Researcher: The target is a DUF2203 domain-containing protein, with this sequence: MTWIMKTFRLEEATALLGTLRPLVCEIVRLRRDLAIGLLEVDAAARMQPDAGMSGRAATLANQARVLQARIARLAEDIQSYGCTLKDIDLGLLDFPAIRSGQLINLCWKLDEPTIAFWHGMDEGFAARKSLSRRRNQ

The starting design is an 82-residue minibinder: NEKKRIARELKELARKEAERYDDDEEVNRLLKRFEELEQKIIDSDDDDEINFYFPFLFFFLAYLLFSLLFFDPDARRYRRRR

Predicted starting complex, target first:
């Protein structure tokens, strides 16, 4: 491999949360706006067409398209820091990291105050494990 | 016509992409809505009717594909259990 993937130390990823949290909060909000727009578009699509409705349907579809483009640009901004946006509804990010010599993901979602979980590269959110040590090692 | 040809191609793309998530009910509902719109376009011989539905087809396809980019099935199952 001629290129090395960026990996994060825990402290490095945690420090980025100050920057990332507002961006993730915004993308989650835009996703909710898009979901509302979907309901409006779906309702319009069920109506019987007439000449007046063609303009309205096109307008609603275009507004939804603009929201999708905004979300896509914001997702690129978030991921430009080296993390992956895994789930936009939860505001879920994975940060590649090394743990005990293995490549893993640090796992954080928007409602969590800090990065406290991890999972293996072949695992997902449901299998994530606490970063906390056991008291009786 | 050209819009009908495009609608058929987009349906096939949407079906292929949705198969990756065939046990997810939200994805299946989106696919069903897409197929209903495609059928309305195919069955119509009224250009005004086709032009009314056609923009929605692109919207639903884009929404489906966009949702799959930022869709974690594992996280989604977690949300359903809460």
């Amino acid at each position: 491999m001629t290129w090395i993937m960026k990996t994060f130390r825990l402290e490095e990823a945690t420090a980025l949360l100050g920057t990332l949290r507002p961006l993730v909060c915004e993308i989650v909000r835009l996703r909710r706006d898009l979901a509302i727009g979907l309901l409006e578009v779906d309702a319009a699509a069920r109506m019987q067409p007439d000449a007046g409705m063609s303009g309205r349907a096109a307008t609603l579809a275009n507004q939804a398209r603009v929201l999708q483009a905004r979300i896509a640009r914001l997702a690129e901004d978030i991921q430009s820091y080296g993390c992956t946006l895994k789930d936009i509804d939860l505001g879920l990010l994975d940060f590649p990291a090394i743990r005990s010599g293995q490549l893993i993901n640090l796992c954080w979602k928007l409602d969590e105050p800090t990065i406290a979980f991890w999972h293996g590269m072949d695992e997902g959110f449901a299998a994530r494990k606490s970063l906390s040590r056991r008291r009786n090692q | 016509n050209e819009k009908k040809r495009i609608a058929r191609e987009l349906k096939e793309l949407a079906r292929k992409e949705a198969e990756r998530y065939d046990d997810d009910e939200e994805v299946n509902r989106l696919l069903k809505r897409f197929e209903e719109l495609e059928q309305k376009i195919i069955d119509s011989d009224d250009d005004d009717e086709i032009n009314f539905y056609f923009p929605f087809l692109f919207f639903f396809l884009a929404y489906l594909l966009f949702s799959l980019l930022f869709f974690d099935p594992d996280a989604r199952r977690y949300r359903r259990r809460r």

Where does it sit?

Modeller: Along a helical face of the target that includes L38, V41, A45 and A57, flanked by charged residues such as R31 and D42. The site continues across target residues K86 to L90 and a loop around F125. Every structure and outcome here is computed, and none is measured. Swap positions always refer to the binder.

Researcher: The first trial swaps D to Y at position 48, F to K at 59 and Y to W at 63. What happens?

Modeller: Predicted affinity falls sharply. Binder F59 originally lies against target L38, V41 and A64, while Y63 hydrogen-bonds to target R31. D48 only grazes the target. A charged lysine plausibly suits that nonpolar patch badly, but the variant has no reliable placement, so its new contacts are unknown.

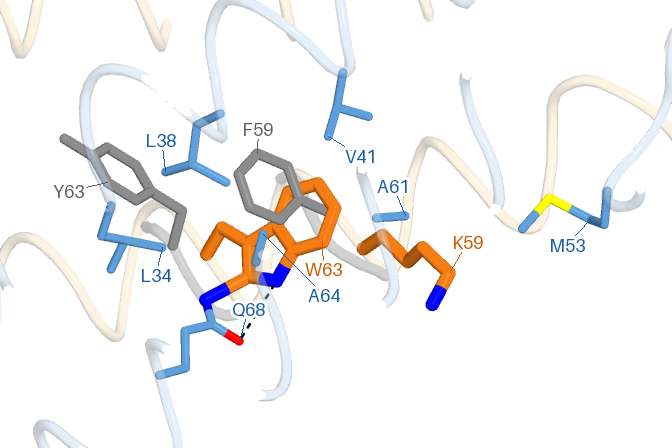
Y to W at position 63 and F to K at 59 near target L38, V41 and A64, with old side chains gray, new ones orange and target residues blue. These views use one predicted model apiece and draw its polar contacts as dashes; some don't hold up in repeat predictions, and the text doesn't count them.

Researcher: What about F to E at position 56, D to G at 74 and R to P at 76?

Modeller: That is a poorer predicted binder, with no dependable pose. Binder F56 covers target V41, A44, A45 and A57, which offer glutamate no compensating charge. The other swaps remove side chains that bond to the target's F125 loop and D89, and both could weaken the binder's fourth helix.

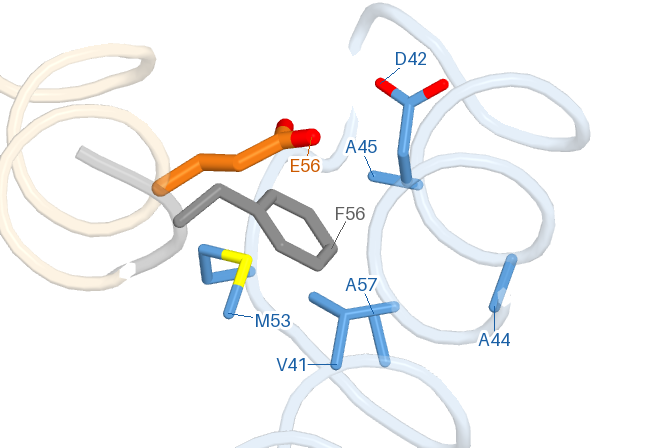
F to E at position 56, beside target V41, A44, A45 and A57.

Researcher: And F to N at position 52, P to L at 55 and Y to H at 78?

Modeller: Computed binding goes down, and the placement becomes uncertain. Binder F52 rests on target P49, M53 and A57, and Y78 on target F125, while P55 contributes little contact. Smaller, more polar replacements for the two aromatics may cover those surfaces less well.

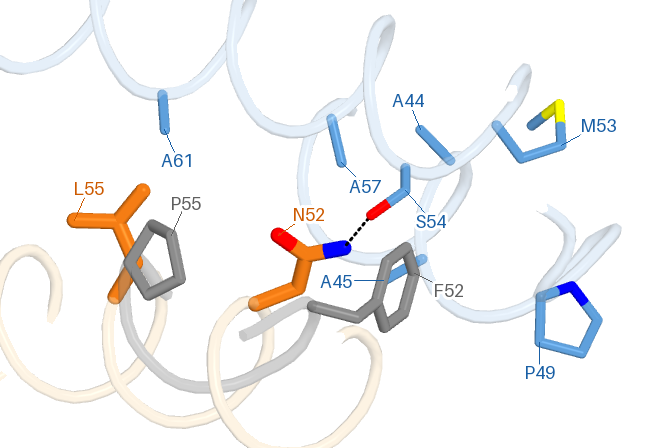
F to N at position 52 and P to L at 55, near target P49, M53, A57 and A61.

Researcher: Suppose we take F to W at position 59, A to P at 75 and R to H at 79.

Modeller: Those swaps are expected to hurt badly. No trustworthy pose emerges, so the causes are guesses. Tryptophan may crowd the space near target V41, proline can distort the binder's helix, and mostly neutral histidine is unlikely to replace arginine's salt bridges with target D87 and D89.

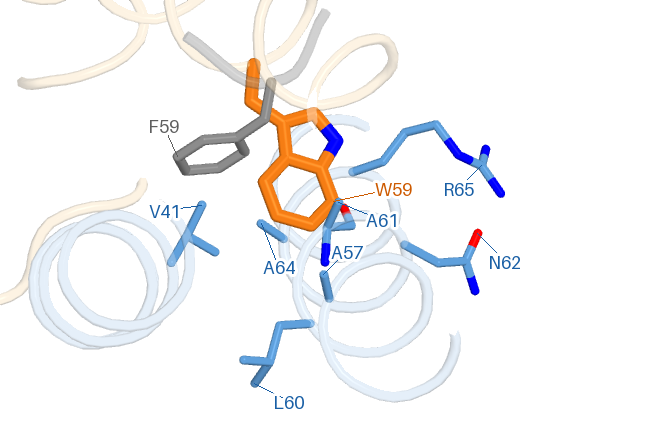
F to W at position 59, laid onto the earlier design's pose near target V41, A61 and A64.

Researcher: How about F to V at position 59, A to G at 62 and Y to T at 63?

Modeller: Predicted affinity rises, and this becomes the current lead. Binder V59 nestles against target V41, A61, A64 and R65 and gains a backbone hydrogen bond with target Q68. T63 gives up the bond to target R31 for one to Q68 and still touches L38. G62 only brushes Q68, as alanine does. Smaller side chains may let the helices fit together more closely, though no single swap can take the credit.

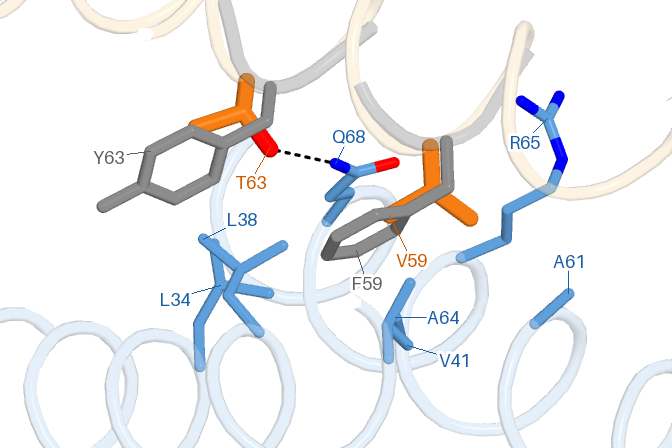
F to V at position 59 and Y to T at 63, with target L38, V41, A64 and Q68.

Researcher: From that lead, what do L to E at position 37, R to K at 76 and R to M at 79 do?

Modeller: They make a much poorer predicted binder, without a credible pose. Binder L37 and R76 have little target contact in the current lead, but R79 pairs with target D87 and D89. Neutral methionine cannot form those salt bridges. Losing leucine could also disturb the binder's own fold.

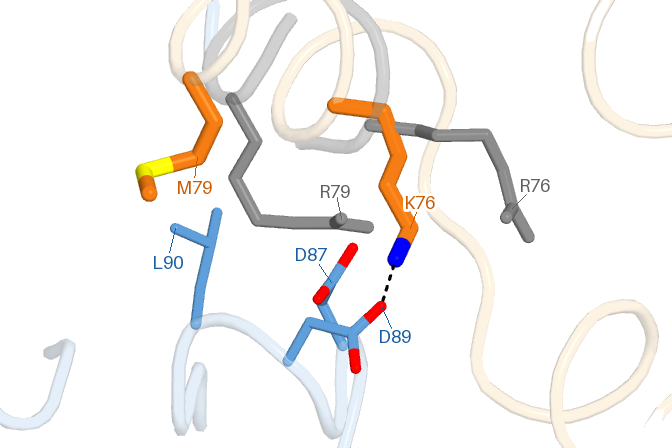
R to M at position 79 and R to K at 76, near target D87, D89 and L90.

Researcher: Next come Y to W at position 53, A to L at 75 and Y to F at 78.

Modeller: Computed binding drops steeply, and the pose is unresolved. Binder Y53 leans on target P49, A75 on target D87 and L90, and Y78 on target L90 and F125. Leucine may be too large for alanine's space, but the old contacts don't settle the cause.

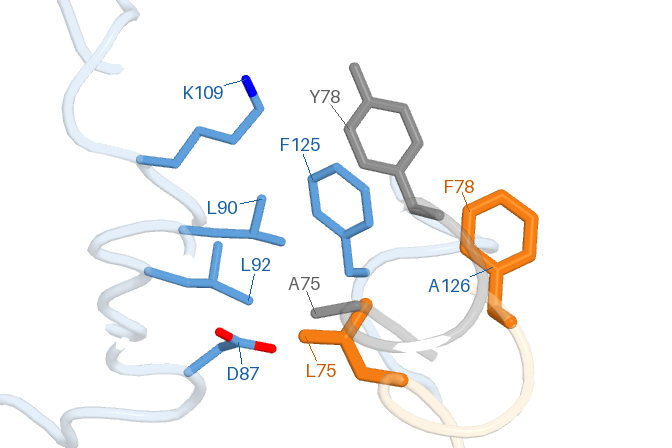
A to L at position 75 and Y to F at 78, by target D87, L90 and F125.

Researcher: What follows from F to N at position 56, D to H at 72 and Y to I at 78?

Modeller: A large fall in predicted affinity, again with no reliable placement. Polar asparagine probably suits the target's alanine-rich patch poorly, and isoleucine removes the ring beside target F125. Binder D72 bonds to target K86 through its backbone, so histidine's effect is harder to judge.

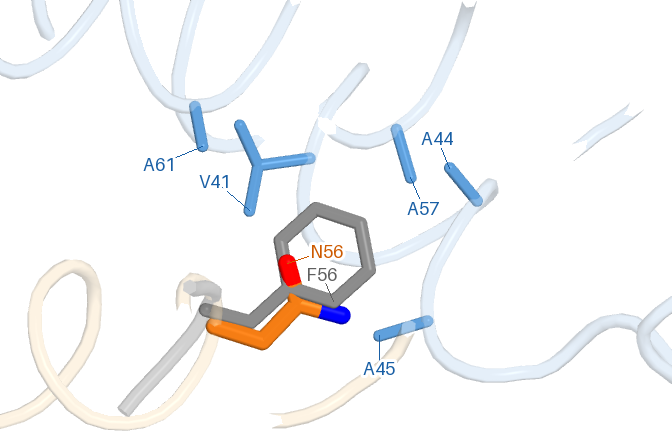
F to N at position 56, laid onto the earlier design's pose near target V41, A45 and A57.

Researcher: And R to F at position 33, F to L at 56 and D to A at 74?

Modeller: This combination is expected to hurt considerably. It removes binder R33's salt bridge with target D42 and shortens side chains facing target A45 and A126. Leucine does keep position 56 nonpolar. With no dependable pose, the loss cannot be assigned to one swap.

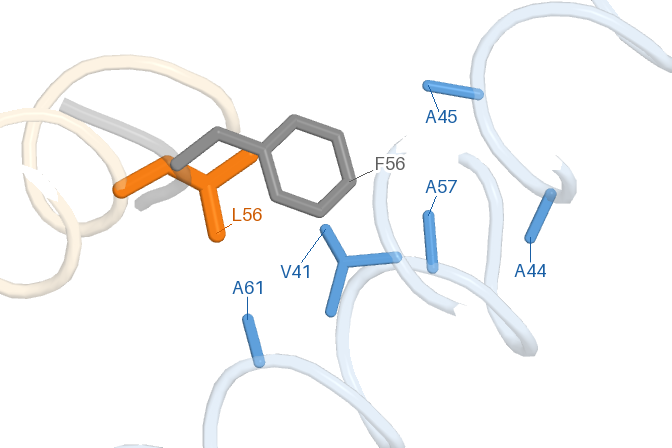
F to L at position 56, near target V41, A45 and A57.

Researcher: What of F to E at position 52, F to E at 56 and F to I at 60?

Modeller: Computed binding goes far down, leaving no convincing pose. These binder rings cover a stretch of the target from V41 to A61. Putting glutamates against that largely nonpolar surface probably costs them their water without supplying charged partners.

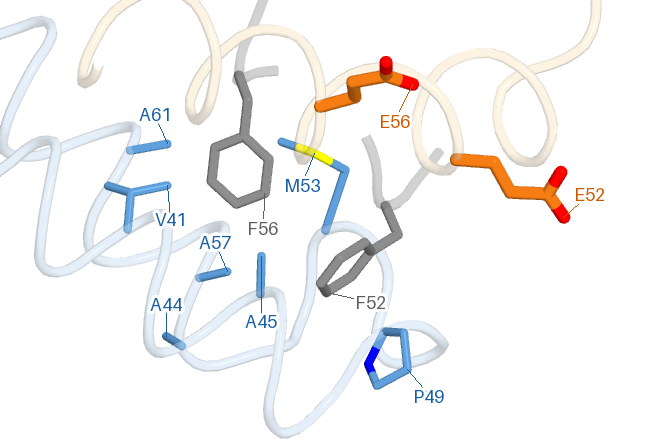
F to E at positions 52 and 56, facing target V41, A45, P49 and A57.

Researcher: Take F to I at position 60, F to K at 66 and F to Y at 71.

Modeller: The result is a far poorer predicted binder that cannot be placed reliably. In the current lead, binder F60 meets target V41 and D42, F66 meets target L34, Q68, I71 and A72, and F71 meets target R31 and D89. Lysine among F66's mostly nonpolar neighbours is a plausible problem.

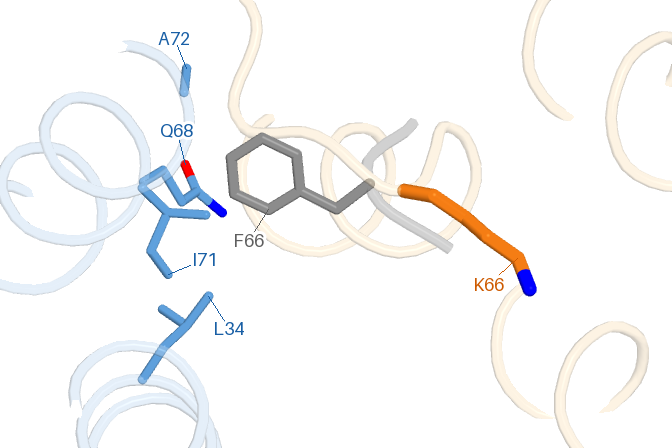
F to K at position 66, laid onto the earlier design's pose by target L34, Q68 and I71.

Researcher: How do F to I at position 56, V to Q at 59 and F to W at 70 fare?

Modeller: Predicted affinity falls. The binder shifts, I56 has no lasting target contact, and Q59 only skims the surface, without the backbone bond to target Q68. W70 retains phenylalanine's contacts with target A75, L85 and I88, which suggests the trouble lies along the binder's third helix.

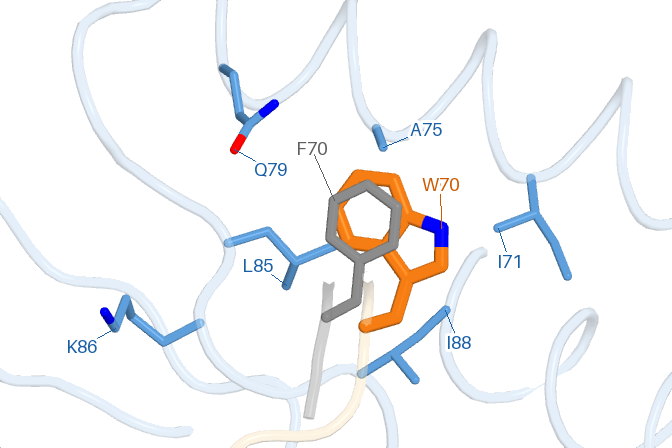
F to W at position 70, against target A75, L85 and I88.

Researcher: What about F to W at position 56, F to Q at 58 and F to L at 60?

Modeller: Expect these to hurt greatly. Binder W56 touches target V41, D42 and A45 but loses A44, A57 and A61. Position 58 loses its backbone hydrogen bond with target R65, and L60 makes no consistent contact. The helix seems less well seated, since binder V59 also leaves target V41.

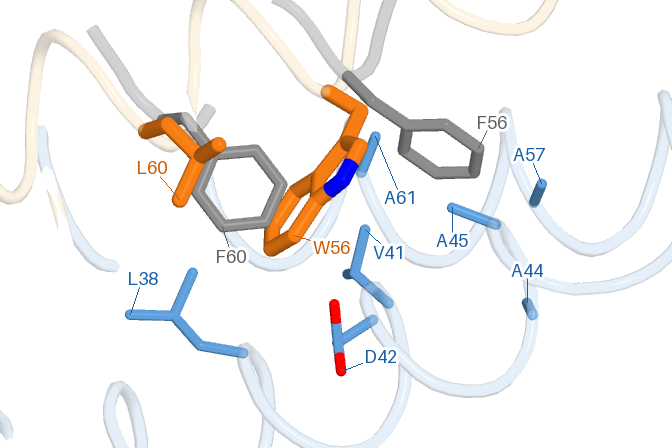
F to W at position 56 and F to L at 60, near target V41, D42 and A45.

Researcher: And F to M at position 52, Y to I at 53 and F to K at 71?

Modeller: Computed binding goes down. Binder M52 touches target G52 in place of P49, M53 and A57, and I53 lets go of target P49. K71 gains a salt bridge with target D89, which apparently does not make up for the lost aromatic packing.

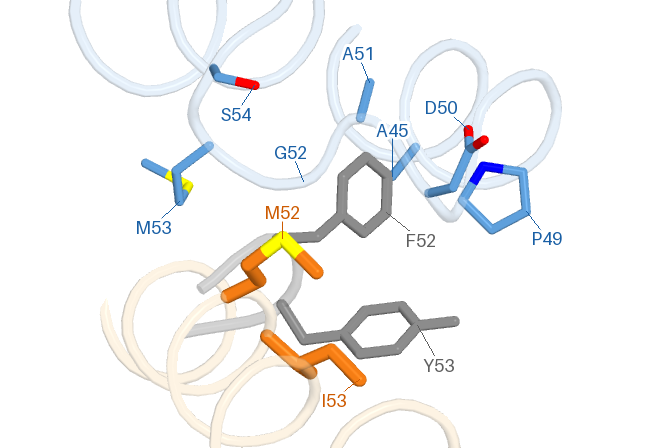
F to M at position 52 and Y to I at 53, around target P49, G52 and M53.

Researcher: Now R to P at position 33, F to E at 60 and R to K at 79?

Modeller: Predicted affinity plunges, and no pose is trustworthy. Proline could disrupt the binder's second helix, and glutamate at 60 would put a negative charge near target D42. Lysine keeps the positive charge facing target D87 and D89, so this says little about that swap alone.

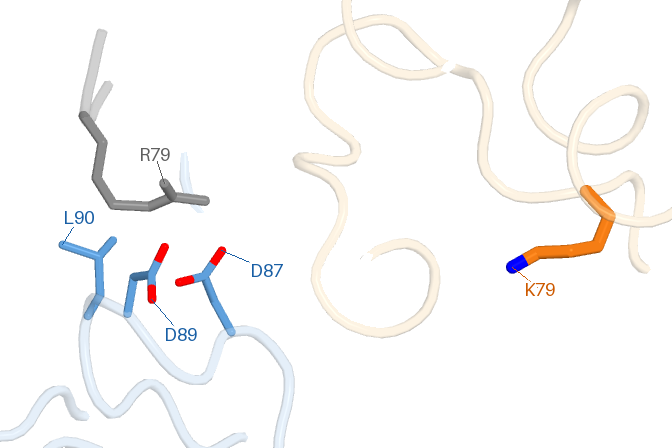
R to K at position 79, laid onto the earlier design's pose near target D87, D89 and L90.

Researcher: What happens with S to F at position 67, D to E at 74 and Y to W at 78?

Modeller: That is a better predicted binder and takes over as the current lead. Binder W78 keeps target L90 and F125 and also reaches K109. E74 stays on target A126, adding G124 and a hydrogen bond to F125's backbone. F67 merely grazes target R31. Longer reach at 74 and 78 may explain the gain, despite some packing lost elsewhere.

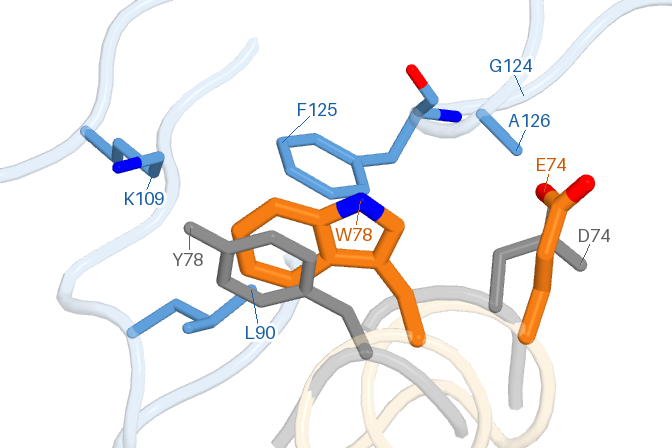
D to E at position 74 and Y to W at 78, with target L90, K109 and F125.

Researcher: On that lead, how about R to N at position 33, F to L at 56 and V to I at 59?

Modeller: These are expected to help, and all are carried forward. Binder I59 adds target R65 to the contacts valine has in that lead. N33 loses the salt bridge with target D42 but also removes a positive charge near target R46. L56 touches only target A45, so the contacts don't fully explain the gain. The same leucine appears in an earlier losing trial, so its context seems to matter.

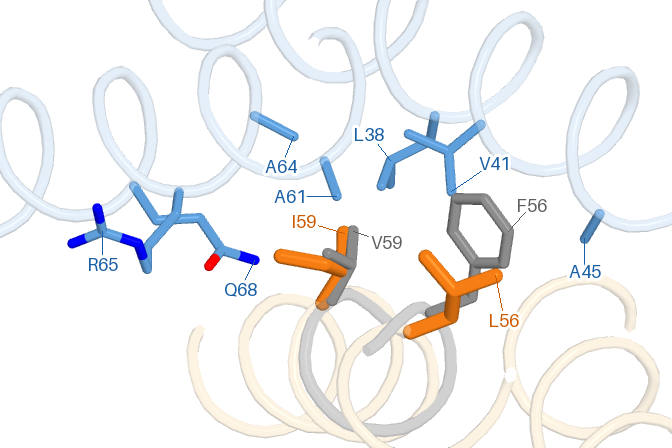
V to I at position 59 and F to L at 56, near target A45, A61, A64 and R65.

Researcher: And N to R at position 33, P to F at 55 and F to L at 70?

Modeller: Computed binding goes down, so the current lead stays. Binder R33 restores both the attraction to target D42 and the repulsion from R46. F55 gains target M53, A58 and A61, while binder F52 leaves target P49. L70 holds target I88 but loses A75 and L85, perhaps because it fills that spot less fully.

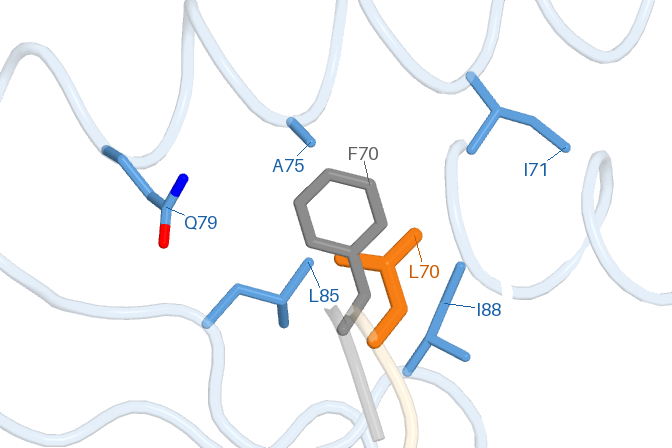
F to L at position 70, beside target A75, L85 and I88.

Researcher: Which design is best overall?

Modeller: The current lead, a far better predicted binder than the start, with a confidently modelled interface. It carries N33, L56, I59, G62, T63, F67, E74 and W78: NEKKRIARELKELARKEAERYDDDEEVNRLLKNFEELEQKIIDSDDDDEINFYFPLLFIFLGTLLFFLLFFDPEARRWRRRR

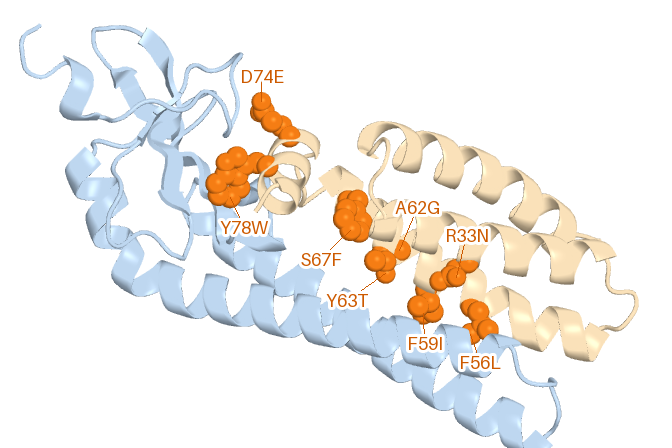
The final complex, with the target pale blue, the binder pale orange and side chains that differ from the start as orange spheres.

Researcher: So what does this target want from a binder?

Modeller: The predictions favor a nonpolar face against its helices, with phenylalanines at binder positions 52, 60 and 66. Position 56 can be phenylalanine or, in the right company, leucine. They favor valine or isoleucine at 59 and threonine at 63, near target Q68.

Further along, they favor a large aromatic at binder position 70, with the backbones of 70 and 72 bonded to target I88 and K86. The best design also keeps a small alanine at 75, sets tryptophan at 78 against target L90 and F125, and faces target D89 with arginines at 76 and 79.

Because swaps come in groups, each preference is an inference. The predictions argue against charged or polar side chains at binder positions 52, 56, 59, 60 and 66, tryptophan at 56 or 59, and new prolines in the contacting helices.